Biochemist: The target is the preprotein translocase subunit SecB from Rikenellaceae, possibly just one domain of it: MNTETNILFSLESIEEILYSISSCDSMAHTCINRETLRVQFMTQTFLNIKNNQVKIKVGTKYDIQEVSVLNLELLFVFGINNIDNLVSVDRDNMKLNFKADLIPTFINVAIGGMRGVLYEKVKSTILEAYPLPLIDLQELIKQNTFHVEE

The starting binder is this nanobody: QVQLQESGGGLVQAGGSLRLSCAASEHSSSILAMGWFRQAPGKEREFVAAINWKGTKTYYADSVKGRFTISRDNAKRTQYLQMSSLKPEDTAVYYCAATNVVGRPAIEEPYKYWGQGTQVTVSS

Predicted starting complex, target first:
Amino acid sequence: MNTETNILFSLESIEEILYSISSCDSMAHTCINRETLRVQFMTQTFLNIKNNQVKIKVGTKYDIQEVSVLNLELLFVFGINNIDNLVSVDRDNMKLNFKADLIPTFINVAIGGMRGVLYEKVKSTILEAYPLPLIDLQELIKQNTFHVEE
Amino acid sequence: QVQLQESGGGLVQAGGSLRLSCAASEHSSSILAMGWFRQAPGKEREFVAAINWKGTKTYYADSVKGRFTISRDNAKRTQYLQMSSLKPEDTAVYYCAATNVVGRPAIEEPYKYWGQGTQVTVSS
């Protein structure tokens, strides 16, 4: 556990937001291979200041020949003992002031959790041979959006 | 849940003025900015104007800059779009919107809360 300036955090829950899977046989003549497979990732970060929570939504989508065959979205809820030590919202300038660098850690935990869930969901399917690819964390952090919650 | 309701639309002659209002159903500490978008028949919805929560920073599309003014009355949880020097090309359904997403008020993607829309028609 990495703590800075009395920031304590825990993973409170993992929630399945969306899961769907189909077979390539129902969608196309040509089944899966590495040249027809495209994998997409997304993250969104939700800040609930009142409840001292940071939530990381992670999503992946597998397409074969531009047809969606797998979609998984998970929500990882982190509790923070005092979220004011992590971040404050500057509403006037519509920006966040981060006091500690914990968001990449939370995203990394969420990606690892997603990889595990995906492994189990696709076991005994044709997608079993195609685990979640390694992710450029720097690029994913750049794409991540921050959402303020009540 | 925040709900948005537009009012003030109608028919006006070219060169005329209208003021649109957008009221929020409740105060929300998560809202960072509010905006107006419009959609003419057969066109994509486009950004018109936005204002931060405090009312101190405004954003305008080039096509309306100098003619439209956005403002807020925080006590009434209401934003206003004062439209002047109206042209037939301003004819559209105008939507009020609000965002809780950091840093991007002048584009559509961050806006999660939308009103039903109010018709503005500018006749020549």

How does it sit on the target?

Structural biologist: It has no reliably predicted placement. Every structure and every change in binding here comes from computation, and nothing is measured. Residues are numbered sequentially along each chain, without an antibody scheme. Each step is compared with the incumbent, the best design so far.

Biochemist: Is the L32F/Y59F variant predicted to bind more strongly?

Structural biologist: No, more weakly, so the starting design stays. These substitutions enlarge a CDR1 side chain and remove a CDR2 hydroxyl. Neither design settles into a pose, so contacts cannot explain the difference.

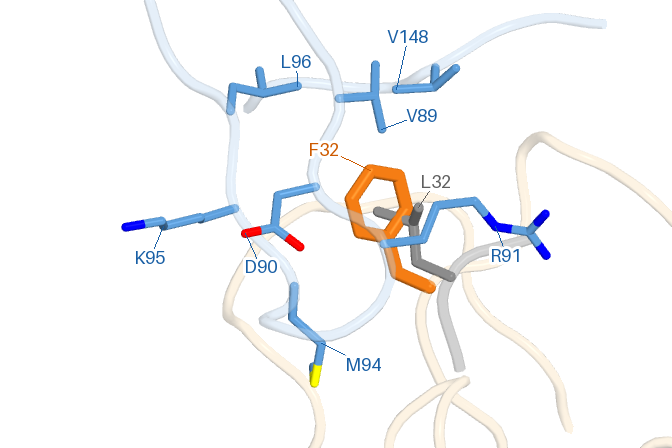
L32F near target Arg91, Met94 and Val148, with the old side chain gray, the new one orange and target residues blue. These views use one predicted model apiece and draw its polar contacts as dashes; some don't hold up in repeat predictions, and the text doesn't count them.

Biochemist: How would you rate I107V/P110Y in CDR3?

Structural biologist: It is predicted to help, and becomes the incumbent. A pose emerges, with binder Tyr110 lying against target Thr145 and His147, while Val107 makes no consistent contact. The ring plausibly offers more packing surface than proline, although the substitutions are not separated.

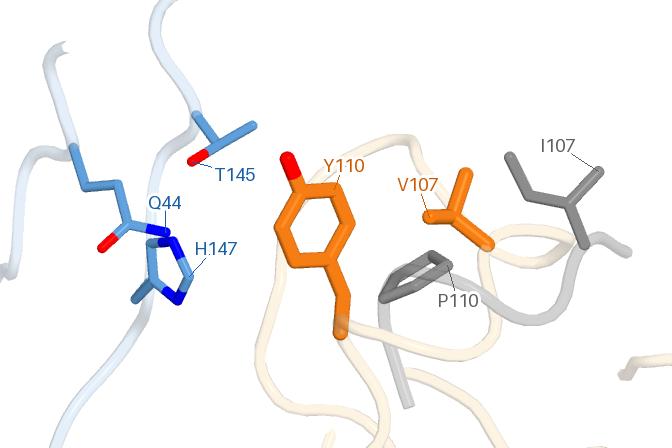
I107V/P110Y with target Gln44, Thr145 and His147.

Biochemist: Does S28M/G103A weaken or strengthen binding?

Structural biologist: It weakens predicted binding and leaves the pose uncertain, so it is dropped. In the incumbent, CDR1's Ser28 hydrogen-bonds to target Glu150 and, through its backbone, to Arg91. CDR3's Gly103 just grazes target Met94. Losing the hydroxyl or restricting the loop's flexibility could be responsible.

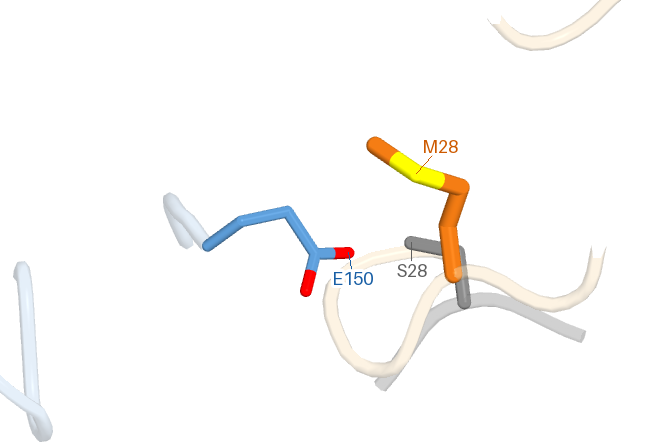
S28M beside target Glu150.

Biochemist: What is expected of N52D/Y59R in CDR2?

Structural biologist: Binding is likely much impaired, and no dependable pose remains. Binder Asn52 hydrogen-bonds to the backbone of target Asp92, and both it and Tyr59 rest on target Met94. Aspartate brings like charges together, while arginine puts charge beside a hydrophobic side chain. Either might be costly.

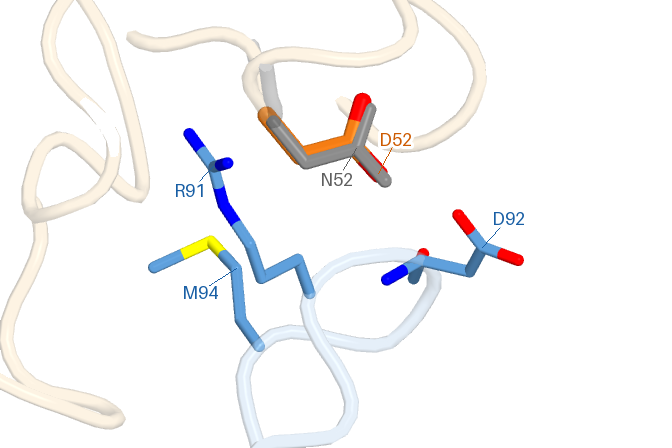
N52D with target Arg91, Asp92 and Met94.

Biochemist: Is M34T in CDR1 predicted to bind more strongly?

Structural biologist: No, it appears comparable, so the incumbent keeps Met34. Neither side chain touches the target consistently, which fits the lack of effect.

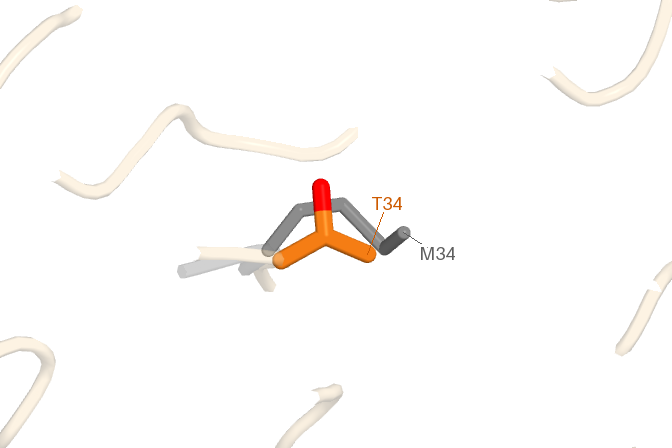
M34T, with no target residue near enough to draw.

Biochemist: Does S30D/V101D help, hurt or do neither?

Structural biologist: It hurts badly in the prediction, and the pose becomes unreliable. Binder Ser30 lies along target Val148, Glu149 and Glu150, hydrogen-bonding to the last, while binder Val101 leans on target His147. Adding carboxylates near this acidic tail may cause repulsion.

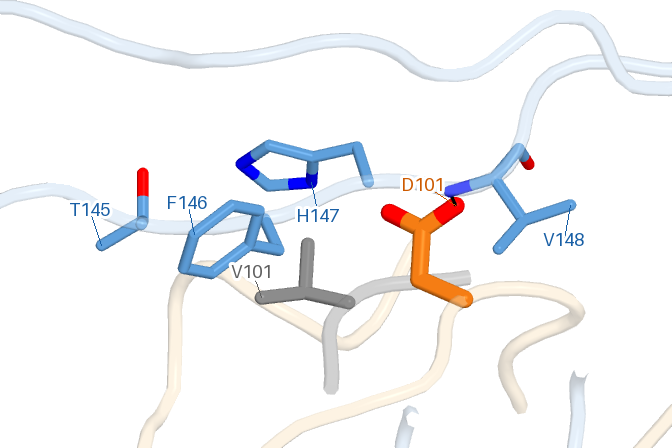
V101D with target Thr145, Phe146, His147 and Val148.

Biochemist: Would S28Y/N52A strengthen or weaken binding?

Structural biologist: Neither; predicted binding is steady and the incumbent stays. The hydrogen bonds from binder positions 28 and 52 disappear, but Tyr28 packs against target Glu150 and Ala52 still meets Met94. Binder Ser29 and the Ser30 backbone gain hydrogen bonds to Glu150, and Leu32 reaches target Arg91, perhaps compensating. Neither Ser28 nor Asn52 seems indispensable.

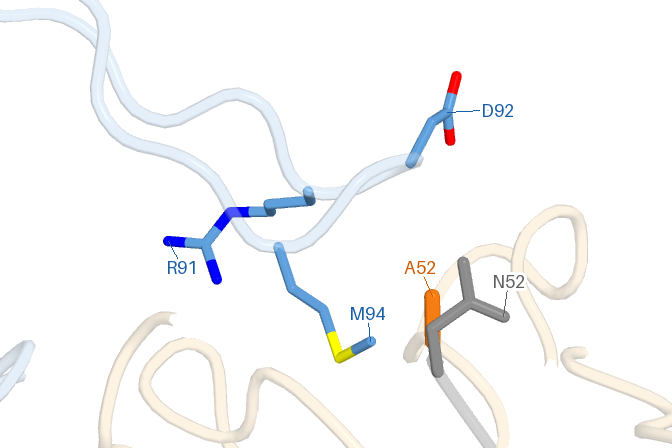
N52A with target Arg91, Asp92 and Met94.

Biochemist: What is the expected outcome of S30K/V102K?

Structural biologist: Binding is likely far weaker, with no settled pose. Binder Ser30 borders the acidic tail, where lysine might seem welcome. But binder Val102 nestles against target Lys95, Leu96 and Phe146, pairing backbones with Phe146. A long, charged side chain probably suits that largely hydrophobic spot poorly, though Lys30 may share the blame.

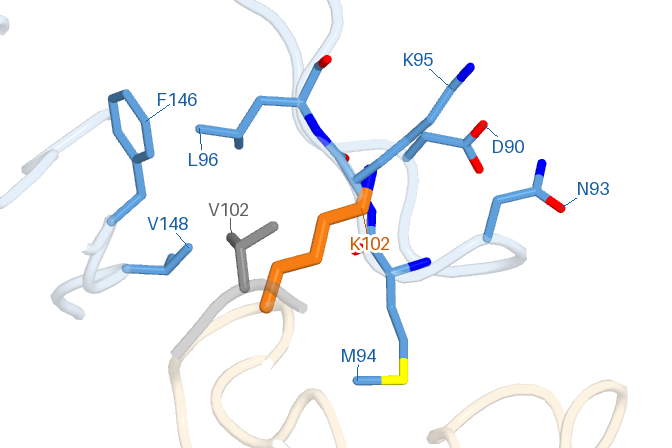
V102K laid onto the earlier design's pose, with target Lys95, Leu96, Phe146 and Val148.

Biochemist: Is W53Y/A106I predicted to bind more strongly?

Structural biologist: Yes, and both substitutions are carried forward. In CDR2, Tyr53 packs against target Arg91 as tryptophan does; aromatic rings generally suit arginine. CDR3 position 106 has no regular contact either way, and binder Ala33 loses touch with target Met94. The contacts don't explain the gain.

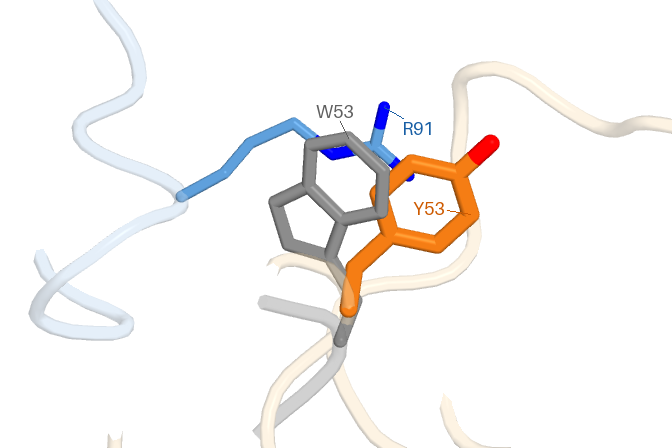
W53Y beside target Arg91.

Biochemist: How do you rate K57P/P105Q?

Structural biologist: It is predicted to hurt greatly. In CDR2, proline gives up Lys57's hydrogen bond and packing with target Asn93. In CDR3, Gln105 still touches target Met94, as Pro105 does. However, binder Tyr59 and the Gly103 backbone let go of Met94, and Val102 leaves target Lys95. Adding one proline and removing another may reshape both loops.

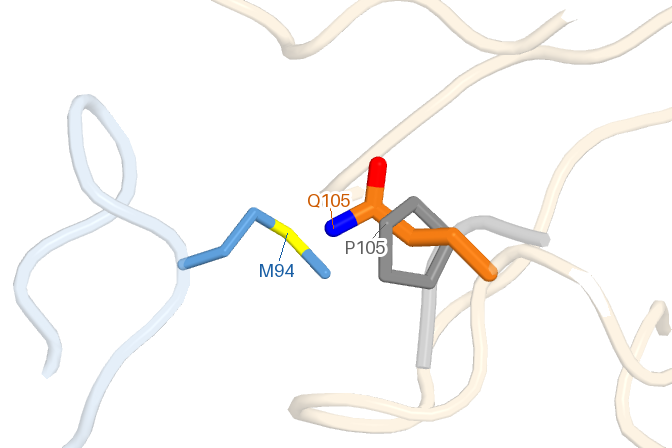
P105Q beside target Met94.

Biochemist: Does N100D/V101T in CDR3 weaken or strengthen binding?

Structural biologist: It weakens modelled binding. Binder Asp100 keeps the backbone pairing with target Val148 but loses Asn100's packing and side-chain hydrogen bond there. Both new residues touch and hydrogen-bond to target His147, where Val101 only packs. CDR1 contacts rearrange, and binder Tyr110 leaves target Thr145. New hydrogen bonds apparently need not repay what they displace.

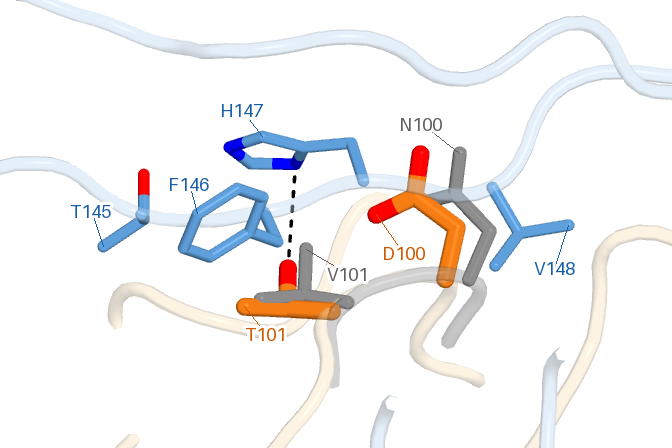
N100D/V101T with target Thr145, Phe146, His147 and Val148.

Biochemist: What do you expect from G103F/Y110S?

Structural biologist: Binding is likely severely impaired, and the placement turns uncertain. The incumbent's Gly103 pairs its backbone with target Met94, and a bulky ring could obstruct that approach. Serine also removes the ring that binder Tyr110 rests on target Thr145. Their effects cannot be separated.

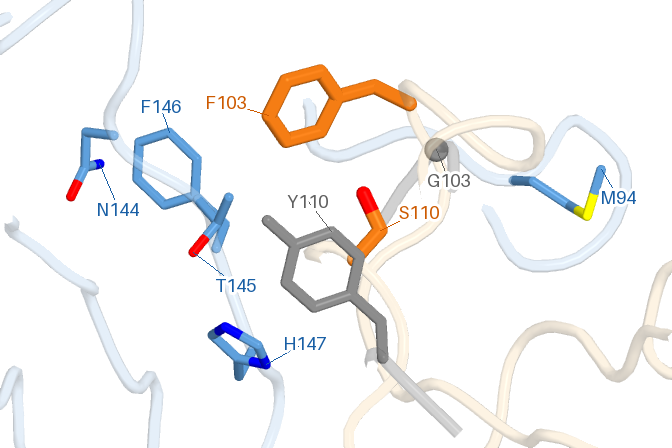
G103F/Y110S with target Met94, Thr145 and His147.

Biochemist: Is N100D/Y110K predicted to bind more strongly?

Structural biologist: No, far more weakly, without a trustworthy pose. The binder's Asn100 contacts with target Val148 and Tyr110 contact with Thr145 are both at stake. Asp100 retains a pose when paired with Thr101, so Lys110 may add damage, perhaps by packing less well than a ring.

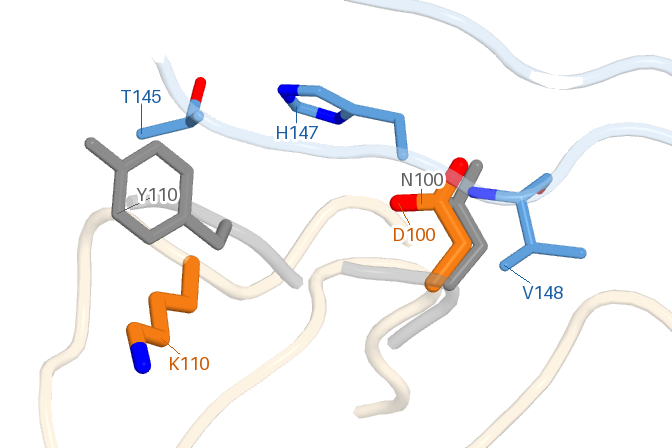
N100D/Y110K with target Thr145, His147 and Val148.

Biochemist: How would you rate Y110H?

Structural biologist: It is predicted to help greatly, and becomes the incumbent. Binder His110 packs against target Thr145, as tyrosine does. Elsewhere, binder Leu32 gains contact with target Arg91, and binder Lys54 forms a salt bridge with target Asp92. This substitution stands alone, so it earns the credit; the smaller ring may let the whole nanobody seat better.

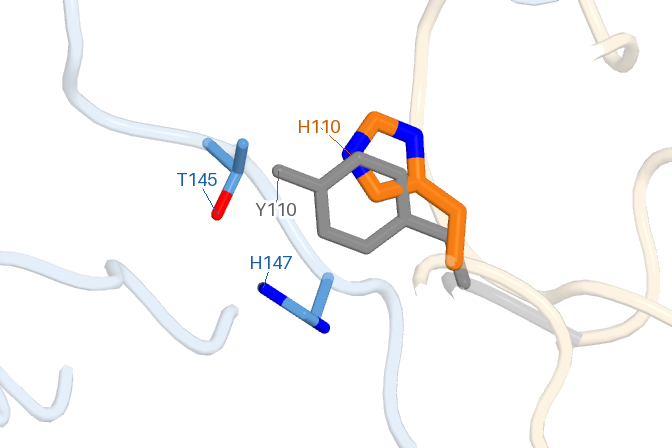
Y110H with target Thr145 and His147.

Biochemist: Does S29V/N100K strengthen or weaken binding?

Structural biologist: It weakens predicted binding sharply. Binder Ser29 only brushes target Arg91 and Glu150, whereas Val29 makes a backbone hydrogen bond to Arg91 and Ser28 loses its own. Binder Lys100 packs against target Val148 and keeps the backbone pairing, but lacks asparagine's side-chain hydrogen bond. Binder Leu32 also leaves Val148. As with aspartate, losing the amide may matter.

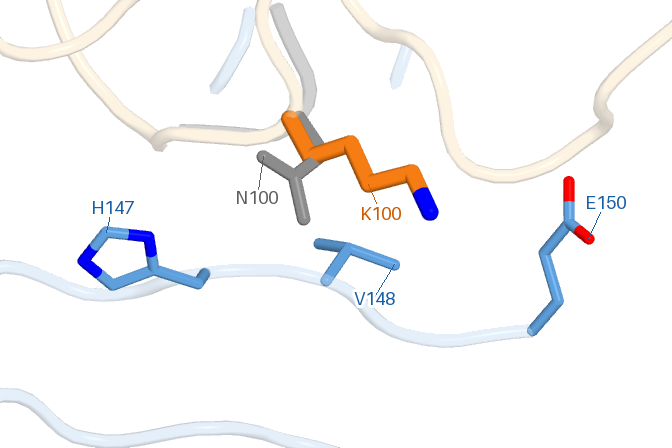
N100K with target His147, Val148 and Glu150.

Biochemist: What is the expected result of K54R in CDR2?

Structural biologist: It is likely comparable, so Lys54 stays. Both side chains lie against target Asp92 and form the salt bridge, suggesting that either positive group serves.

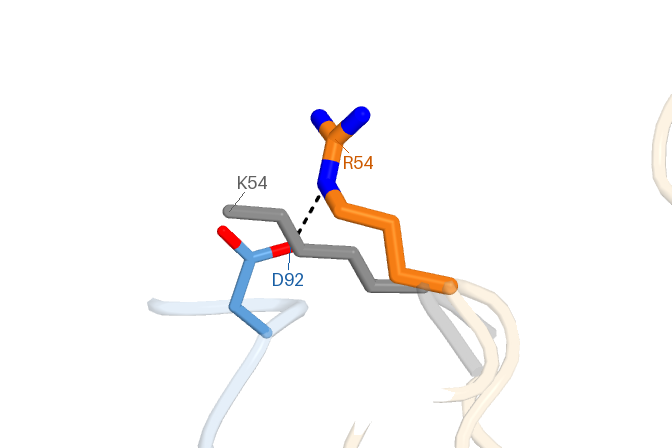
K54R beside target Asp92.

Biochemist: Is S29Y predicted to bind more strongly?

Structural biologist: No, it appears comparable and is not kept. Where serine scarcely touches the target, binder Tyr29 packs against Arg91 and makes backbone hydrogen bonds to Arg91 and Glu150. Why these bring no gain is unclear.

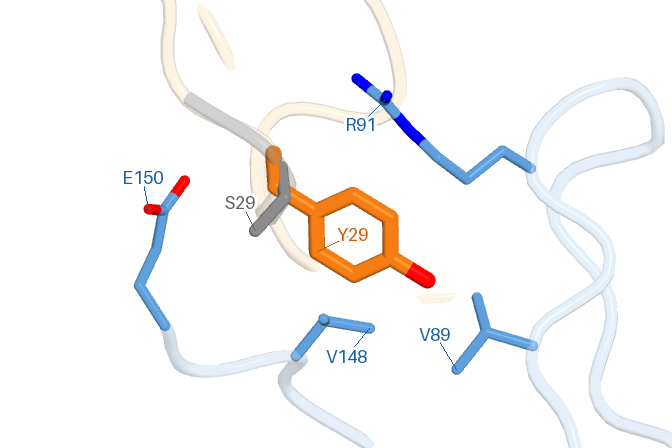
S29Y with target Val89, Arg91, Val148 and Glu150.

Biochemist: Which design comes out best overall?

Structural biologist: The one carrying W53Y/A106I/I107V/P110H relative to the start. It has a confidently modelled interface and far better predicted binding: QVQLQESGGGLVQAGGSLRLSCAASEHSSSILAMGWFRQAPGKEREFVAAINYKGTKTYYADSVKGRFTISRDNAKRTQYLQMSSLKPEDTAVYYCAATNVVGRPIVEEHYKYWGQGTQVTVSS

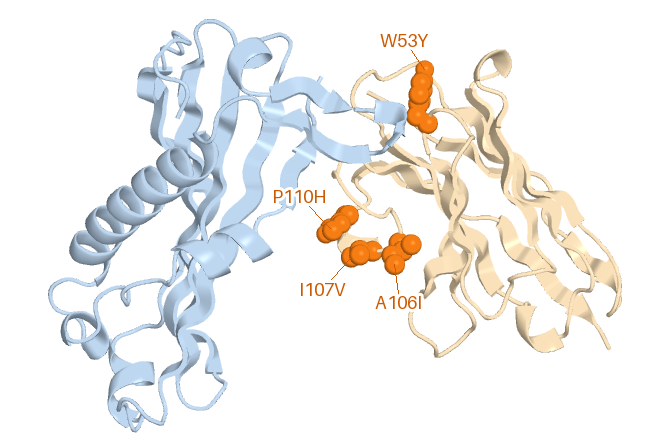
The final complex, with the target pale blue, the binder pale orange and side chains that differ from the start as orange spheres.

Biochemist: What does this target want from a binder?

Structural biologist: The predictions favor a CDR3 that pairs backbones with the target's strands: Asn100 with Val148, Val102 with Phe146, and Gly103 with Met94. They favor an amide at binder position 100, compact hydrophobic side chains at 101 and 102, and glycine at 103, with Pro105 against target Met94. The clearest preference is histidine over tyrosine at binder position 110, against target Thr145.

In CDR2, the favored design has an aromatic ring at 53 against target Arg91, lysine or arginine at 54 for Asp92, Lys57 for Asn93, and uncharged residues at 52 and 59 beside Met94. In CDR1, Ile31 and Leu32 meet target Arg91, while Ser28 and Ser30 meet the acidic tail. Binder positions 28 and 29 can accept tyrosine.

The predictions argue against charge at binder positions 30, 52, 59 and 100 to 102, bulk at 103, serine or lysine at 110, and adding proline at 57 while removing it at 105. Those warnings all come from paired substitutions, so blame on any single residue remains an inference.